# Reading an antibody interface with a Holliday junction resolvase

The target is a Holliday junction resolvase, an enzyme that cuts four-way DNA junctions. Its binding site combines a helical stretch, bearing aromatic, small and charged side chains, with a largely acidic loop.

Target sequence: MTRTRTRRSAKAAGAWFERTIADYLAAALEDDRIDKRAKTGARDKGDILGVRAHGQRVVIECKNTARLALPEWTNEAHTEANNDDALVGVVIHKRHGVAAPGRQWVAMTVDDLLALISGSRHGHRTEVSE

The starting antibody Fv: VH: EVQLQQSGPVLVKPGASVKISCKASGYTFTSHDMHWVRQSNGKSLEWIGRIDPEDGDTSYKHNFKDKASLTVDKSSSTAYMELHSLTSEDSAVYYCARSELRYWGQGTTLTVSS VL: QAVVTQESALTTSPGETVTLTCRSSTGADIRQLSTNWVQEKPDHLFTGLIAGTAYRAPGVPARFSGSLIGDKAALTITGAQTEDEAIYFCALRFGDTRVFGGGTKLTVL

Structure prediction before any mutation:
Amino acid sequence: MTRTRTRRSAKAAGAWFERTIADYLAAALEDDRIDKRAKTGARDKGDILGVRAHGQRVVIECKNTARLALPEWTNEAHTEANNDDALVGVVIHKRHGVAAPGRQWVAMTVDDLLALISGSRHGHRTEVSE
Amino acid sequence: EVQLQQSGPVLVKPGASVKISCKASGYTFTSHDMHWVRQSNGKSLEWIGRIDPEDGDTSYKHNFKDKASLTVDKSSSTAYMELHSLTSEDSAVYYCARSELRYWGQGTTLTVSS
Amino acid sequence: QAVVTQESALTTSPGETVTLTCRSSTGADIRQLSTNWVQEKPDHLFTGLIAGTAYRAPGVPARFSGSLIGDKAALTITGAQTEDEAIYFCALRFGDTRVFGGGTKLTVL
């Protein structure tokens, strides 16, 4: 009987994706301060440590799931960026059918993109319902 | 052009300490870890440790934790390795190498002889 | 504690494809480890060729490639040239640390 995908198999796939992205970024930027986040607590497994832009921290959340949840994902990345006093928080998520790490999707808001380009958070506020 | 220029060869007696320098140029010094590696005669390379020049954070191979001390001087873009309590077993060529081991210094020959 | 194993020597000819390998004695899953490949030419001239197992450093000739083959990391030189005669070291990354292999002397005749 062929075994169905389990929670352990999905967790392993997420860990491989994080390792793949970390290795690619470290190699491409020649910066081995970049690494997969060491496990502390069980809640936040998506972080890659050591990525910087303009000398400032960039929070990276990795998602390797079947469904897209861009608003939820970007909100999580922004919250973690605020907690870490980072320039920006972005999401790298698995592109179905594509193995190459440089061709994976990055999700961010336009304000996130402005921050990456300029090196400054342009007065962006936590979203209000308007 | 990235360059790592190391200090010259050193001859010392057992028990001494030495400080080897590695002056970096051609890139933003604080943006890349500096690694230290030694090559003993007839042996593979041994990784000694690394330092992040931005905040001074270090990691060492277990057997070098009490042997080596890594520091940087940001103003001169220079990394240093101090080696303590030297014995003849420490005679080797010592290299600095930038993050991901892409660029290496020319090596510093250390001879420990009585 | 890990021992990283490489072939001690290999011989090839100009134009041939040669593959050097690198593995951990501990049986660690090589896909969980990042591999660097470093070239030592005469007069202690070291340069990095490959980082992250597969990613060629800028300016490194395209004939050099990194990959995984089974439980080993591999450096392949496609169309070896006489100037490729050198000693090649791999280094496996274990967290913040590196463990070098013993080096492979490549002779190109």

Binder residues carry H: for the heavy chain or L: for the light, numbered sequentially along each chain; target residues have no prefix. All structures and binding outcomes here come from computation, not from measurement. Each mutant is compared with the parent sequence, meaning the best design so far.

## 1. L:Q32→Y and L:Y55→L

Q: L:Q32 grazes R19, while L:Y55 rests against Y24, A27 and P101. Do L:Q32→Y and L:Y55→L affect binding?

A: They seem to: predicted binding weakens sharply. L:Y32 reaches W16 and T20, and L:L55 lies against Y24, A27 and A28. Further off, H:S99 and H:E100 lose hydrogen bonds to D32, though L:R93 gains a salt bridge there. The smaller leucine may cover the helix less well, but either change could be responsible.

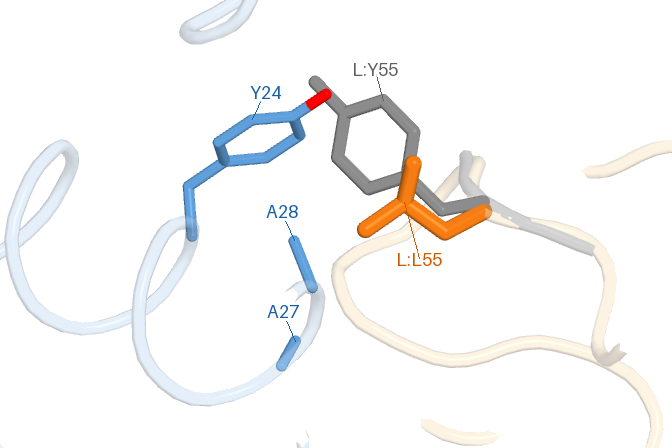
L:Y55→L beside Y24, A27 and A28, with the old binder laid onto the new pose; old side chains are gray, new ones orange and target residues blue. Dashes in these pictures mark polar contacts in a single prediction; the text counts only contacts that most of the models share.

## 2. H:S31→D and L:G95→S

Q: H:S31 hydrogen-bonds to R33 through its backbone, and L:G95 has no steady contact. Do H:S31→D and L:G95→S make a weaker or stronger partner?

A: Apparently neither, in the prediction, so the parent sequence stays. H:D31 keeps the backbone bond, which needs no particular side chain, and L:S95 remains uninvolved. H:S99 loses its hydrogen bonds to D32, suggesting that these are dispensable.

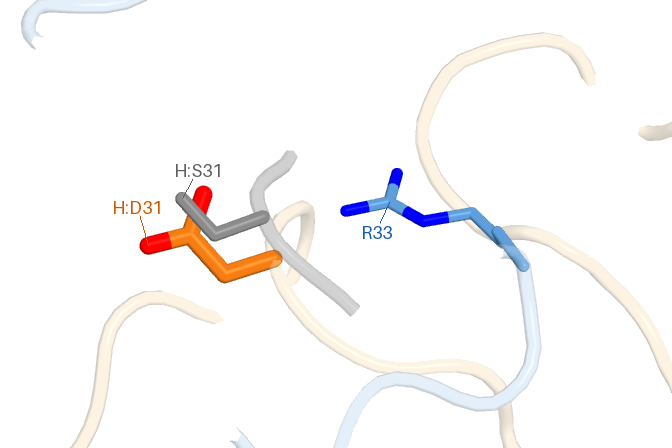
H:S31→D next to R33.

## 3. L:Y55→D and L:R98→Q

Q: L:Y55 sits on the helix at Y24 and A27, and L:R98 forms a salt bridge with D32. Do L:Y55→D and L:R98→Q favour or disfavour binding?

A: They strongly disfavour it in the model. No reliable pose emerges, so the new contacts are unknown. Putting a charge on a nonpolar patch and removing a partner for D32 are both plausible costs.

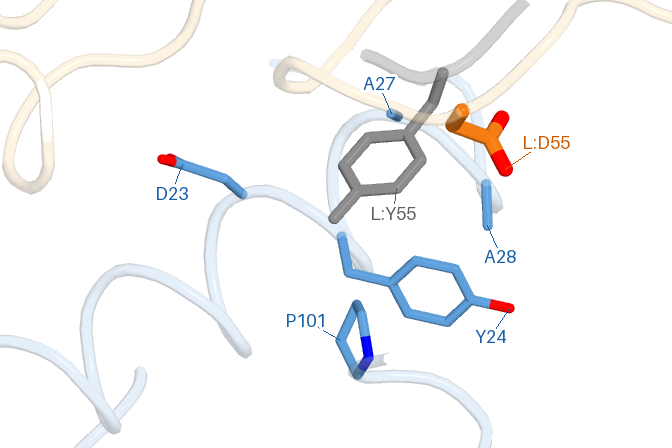
L:Y55→D with D23, Y24, A27, A28 and P101.

## 4. H:S31→I and H:S99→A

Q: The backbone of H:S31 bonds to R33, while H:S99 hydrogen-bonds to D32 and the backbone of E30. Is binding worse or better with H:S31→I and H:S99→A?

A: Worse, the model predicts. H:I31 preserves its bond, but H:A99 only brushes the loop, and the neighbouring H:E100 and H:R102 also lose contacts. The missing serine hydroxyl is the likelier cause, though the isoleucine is not tested alone.

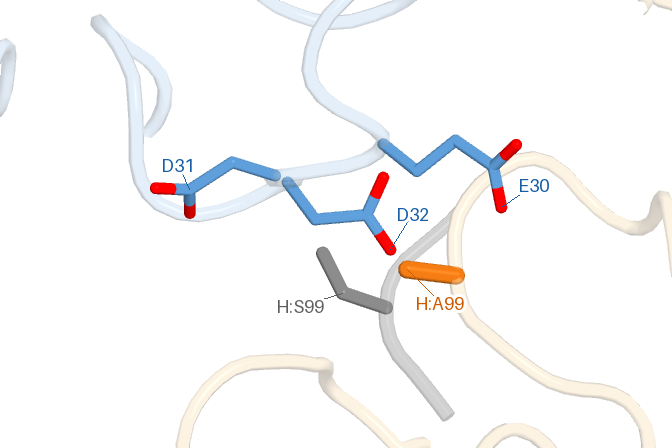
H:S99→A beside E30, D31 and D32.

## 5. H:E54→I and L:Y55→E

Q: H:E54 pairs with R33, and L:Y55 touches Y24, A27 and P101. Are H:E54→I and L:Y55→E enhancing, neutral or detrimental for affinity?

A: Detrimental, as computed. H:I54 cannot form the salt bridge, although H:D33 picks one up with R33. L:E55 still meets Y24 and A27 but loses P101. The chemistry looks mismatched at both spots, with a hydrophobic group beside an arginine and an acid on a nonpolar surface.

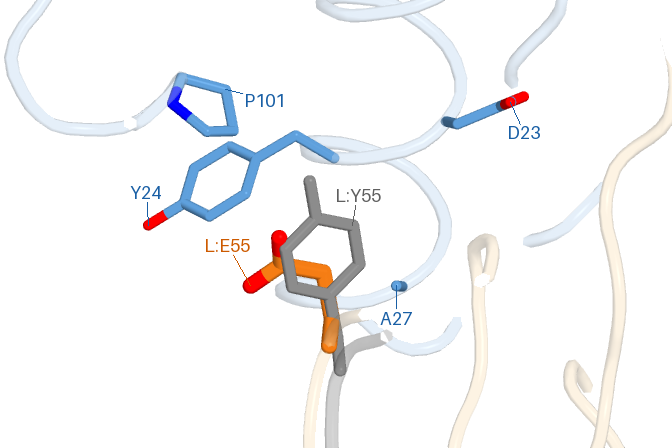
L:Y55→E with D23, Y24, A27 and P101.

## 6. H:R98→K and L:Q32→I

Q: H:R98 makes a salt bridge with E30, and L:Q32 scarcely reaches R19. Do H:R98→K and L:Q32→I affect binding?

A: It seems so: modelled binding weakens. H:K98 retains the salt bridge, and L:I32 only skims R19 and D23. The contacts do not explain the decline.

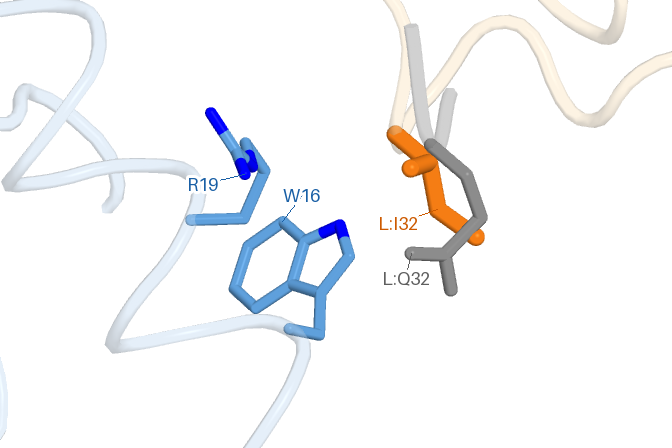
L:Q32→I near W16 and R19.

## 7. H:E100→V and L:Q32→L

Q: H:E100 lies against A26, E30 and D32, bonding to D32 through its backbone while their negative charges sit close together. L:Q32 grazes R19. Do H:E100→V and L:Q32→L make a weaker or stronger partner?

A: A stronger one, by prediction, and this mutant becomes the parent sequence. H:V100 packs against E30 and D32 without the repulsion. L:L32 settles onto A15 and W16, and L:D29 gains a hydrogen bond to W16. Charge relief and hydrophobic packing may both help, evidently outweighing the loss of hydrogen bonds to D32 and of H:R102's packing on E30.

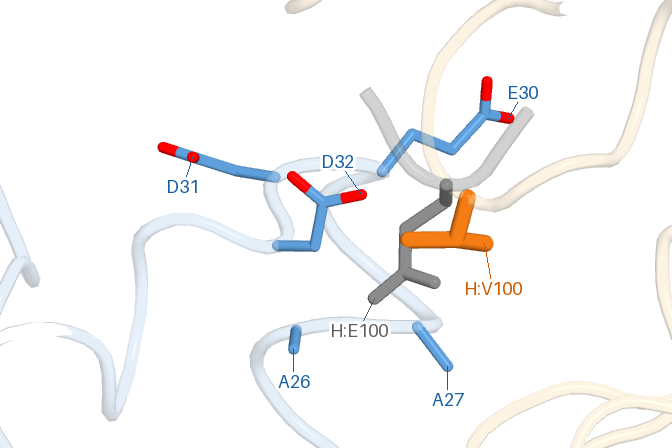
H:E100→V among A26, A27, E30, D31 and D32.

## 8. L:L32→G and L:Y55→F

Q: L:L32 covers A15 and W16, and L:Y55 now rests on Y24, A27 and A28. Do L:L32→G and L:Y55→F favour or disfavour binding?

A: They disfavour predicted binding. L:F55 touches the same residues as the tyrosine, whereas L:G32 gives up the packing and L:D29 loses its bond to W16. That points toward the missing leucine, without ruling out a role for the tyrosine hydroxyl.

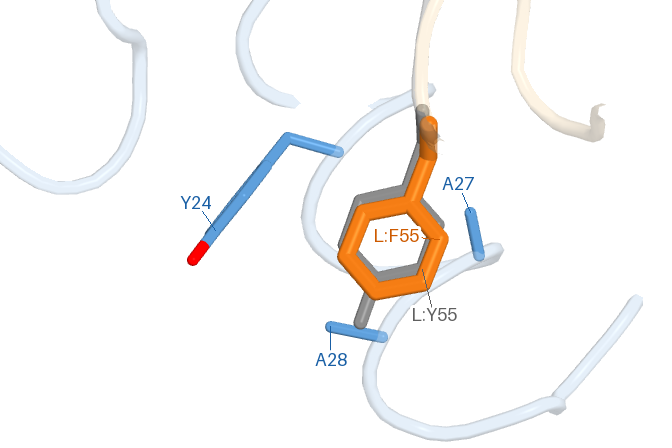
L:Y55→F against Y24, A27 and A28.

## 9. H:R98→I and L:R31→P

Q: H:R98 pairs with E30, and L:R31 lies against W16. Is binding worse or better with H:R98→I and L:R31→P?

A: Much worse, according to the model. Neither new residue holds a steady contact. H:S99 also lets go of the E30 backbone, L:D29 of W16 and L:L32 of A15. Isoleucine offers E30 no countercharge, and proline may reshape its own loop, so both ends of the site probably suffer.

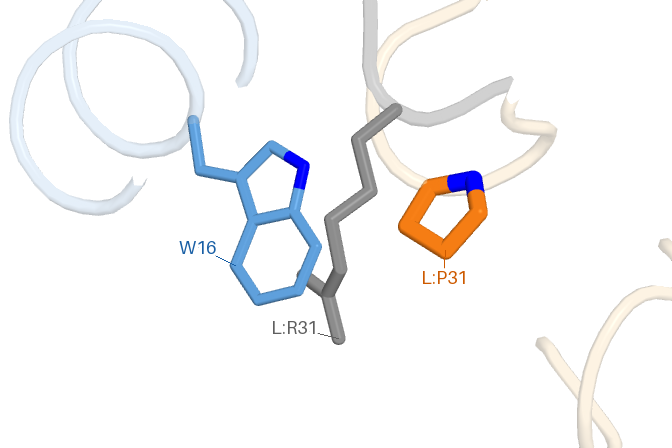
L:R31→P near W16.

## 10. H:D52→E and L:R93→G

Q: H:D52 packs against R33 in a salt bridge, and L:R93 hydrogen-bonds to the backbone of D32. Are H:D52→E and L:R93→G enhancing, neutral or detrimental?

A: Strongly detrimental to computed affinity. H:E52 keeps its hold on R33, but L:G93 loses touch with the target and L:L32 slips off A15. Removing a positive side chain beside the acidic loop is the more obvious suspect, although the longer glutamate could contribute.

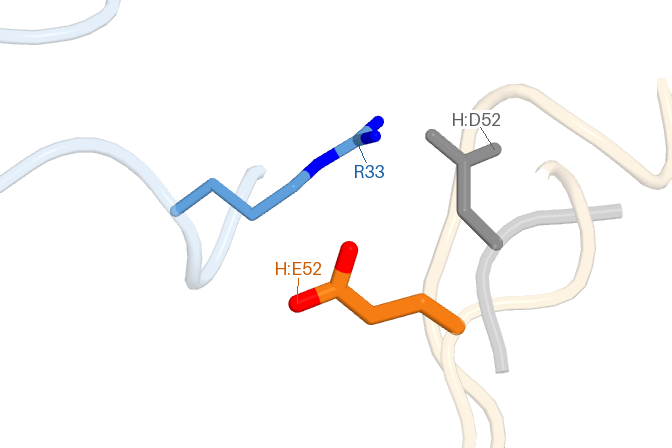
H:D52→E beside R33.

## 11. L:L32→Y and L:T53→Y

Q: L:L32 sits on A15 and W16, while L:T53 just reaches D23. Do L:L32→Y and L:T53→Y affect binding?

A: They appear to: predicted binding weakens. L:Y32 contacts W16 and R19 but leaves A15, and L:Y53 merely brushes W16 and T20. L:D29 loses its contacts with W16. The added rings may be too bulky to preserve the fit around that tryptophan.

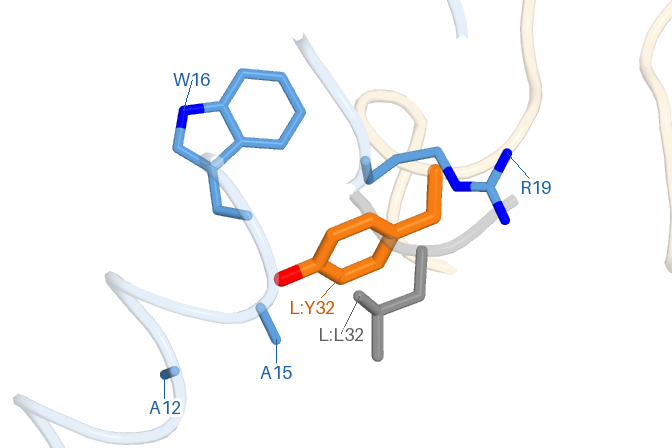
L:L32→Y with A12, A15, W16 and R19.

## 12. L:S34→T and L:T97→V

Q: L:S34 hydrogen-bonds to D23, and L:T97 has no steady contact. Do L:S34→T and L:T97→V make a weaker or stronger partner?

A: Stronger, the prediction suggests, and both changes enter the parent sequence. L:T34 hydrogen-bonds to R19 as well as D23 and packs against D23. Threonine keeps the hydroxyl and adds a methyl group that may help orient it. L:V97 stays off the target, though an indirect effect is possible.

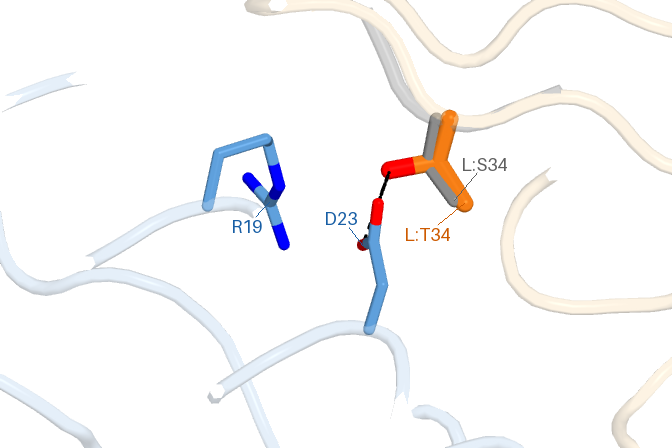
L:S34→T beside R19 and D23.

## 13. H:S99→F and L:T34→G

Q: H:S99 bonds to the E30 backbone and rests on D32, while L:T34 engages R19 and D23. Do H:S99→F and L:T34→G favour or disfavour binding?

A: They heavily disfavour modelled binding. H:F99 presses against E30, D31 and D32 without the hydrogen bond, and H:R102 loses its salt bridge to E30. L:G34 offers only a backbone bond to D23. A new salt bridge from L:R93 to D23 does not compensate. The ring probably crowds the polar loop, while glycine loosens the hold on the helix.

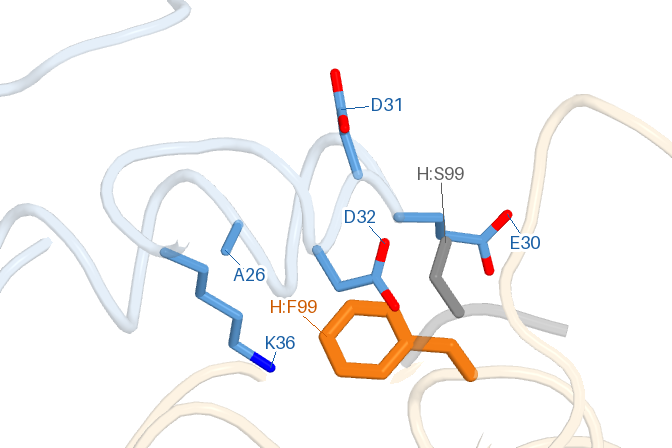
H:S99→F among A26, E30, D31, D32 and K36.

## 14. L:D29→S and L:R98→F

Q: L:D29 hydrogen-bonds to W16, and L:R98 pairs with D32. Is binding worse or better with L:D29→S and L:R98→F?

A: Far worse, by prediction. L:S29 makes no steady contact, and L:F98 hardly reaches D32. Both mutants that remove this arginine fare very poorly, which suggests that D32 needs its charge, although each carries another change.

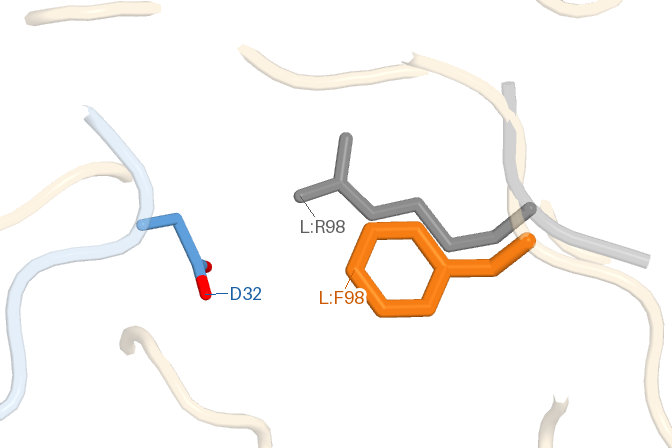
L:R98→F near D32.

## 15. H:D33→N and H:D55→N

Q: H:D33 packs against R33 but sits close to the like charge of D32, and H:D55 has no steady contact. Are H:D33→N and H:D55→N enhancing, neutral or detrimental?

A: Enhancing for predicted affinity, and both join the parent sequence. H:N33 stays against R33 and now hydrogen-bonds to D32. An amide of similar shape plausibly turns repulsion into attraction. H:N55 makes no contact, but shedding its negative charge might also help near an acidic surface.

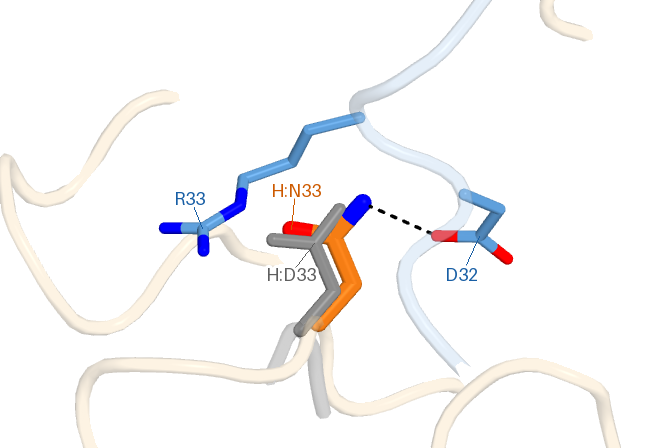
H:D33→N beside D32 and R33.

## 16. H:S99→N and L:L32→E

Q: H:S99 holds the E30 backbone and touches D32, while L:L32 covers A15 and W16. Do H:S99→N and L:L32→E affect binding?

A: They seem to: computed binding weakens. H:N99 bonds to the backbones of E30 and D32, but H:V100 loses its contact with A27. L:E32 leaves the hydrophobic patch for a salt bridge with K36, and L:D29 releases W16, although L:L68 now touches it. The new polar contacts apparently fail to repay the lost packing.

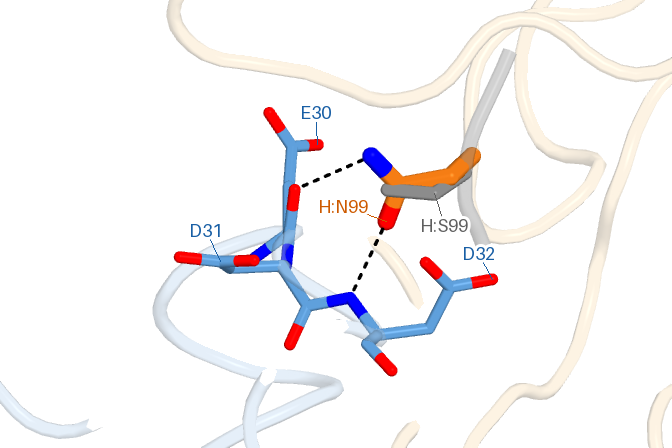
H:S99→N with E30, D31 and D32.

## 17. H:S99→E and L:L33→Y

Q: H:S99 again starts against E30 and D32, and L:L33 skims R19 and D23. Do H:S99→E and L:L33→Y make a weaker or stronger partner?

A: Much weaker, the model indicates. H:E99 bonds to the D32 backbone but places a negative charge beside D31 and D32. H:E54 loses its salt bridge to R33, and H:V100 leaves A27. L:Y33 remains peripheral, so repulsion in the loop is the likelier explanation.

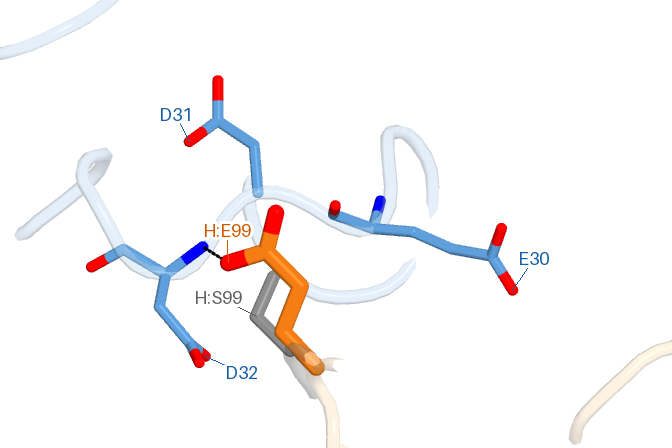
H:S99→E beside E30, D31 and D32.

## What this target wants

The best design is mutant 15, which carries H:D33→N, H:D55→N, H:E100→V, L:Q32→L, L:S34→T and L:T97→V. It is predicted to bind far better than the starting antibody, with a confidently modelled interface.

Final sequence: VH: EVQLQQSGPVLVKPGASVKISCKASGYTFTSHNMHWVRQSNGKSLEWIGRIDPENGDTSYKHNFKDKASLTVDKSSSTAYMELHSLTSEDSAVYYCARSVLRYWGQGTTLTVSS VL: QAVVTQESALTTSPGETVTLTCRSSTGADIRLLTTNWVQEKPDHLFTGLIAGTAYRAPGVPARFSGSLIGDKAALTITGAQTEDEAIYFCALRFGDVRVFGGGTKLTVL

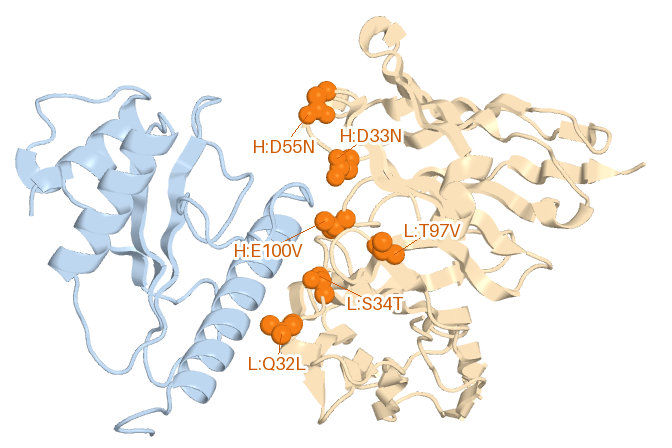
The final complex, with the target pale blue, the binder pale orange and side chains that differ from the start as orange spheres.

Because the changes come in pairs, preferences at single positions are inferences. At the acidic loop, the predictions favour positive partners: H:R98 and H:R102 for E30, L:R98 for D32, and L:R93 for D35. Other side chains close to D32 do best uncharged, with an amide at H:33, a small serine at H:99 and a compact valine at H:100. R33 is the loop's exception and suits the acids H:D52 and H:E54.

Along the helix, the predictions favour leucine at L:32 against A15 and W16, with L:D29 and L:R31 also holding the tryptophan. They prefer threonine at L:34 for R19 and D23, and tyrosine at L:55 over Y24, A27 and A28.

They argue against removing the arginines that face the loop, putting acids or bulky rings at H:99, and placing charges on the helix's nonpolar patches.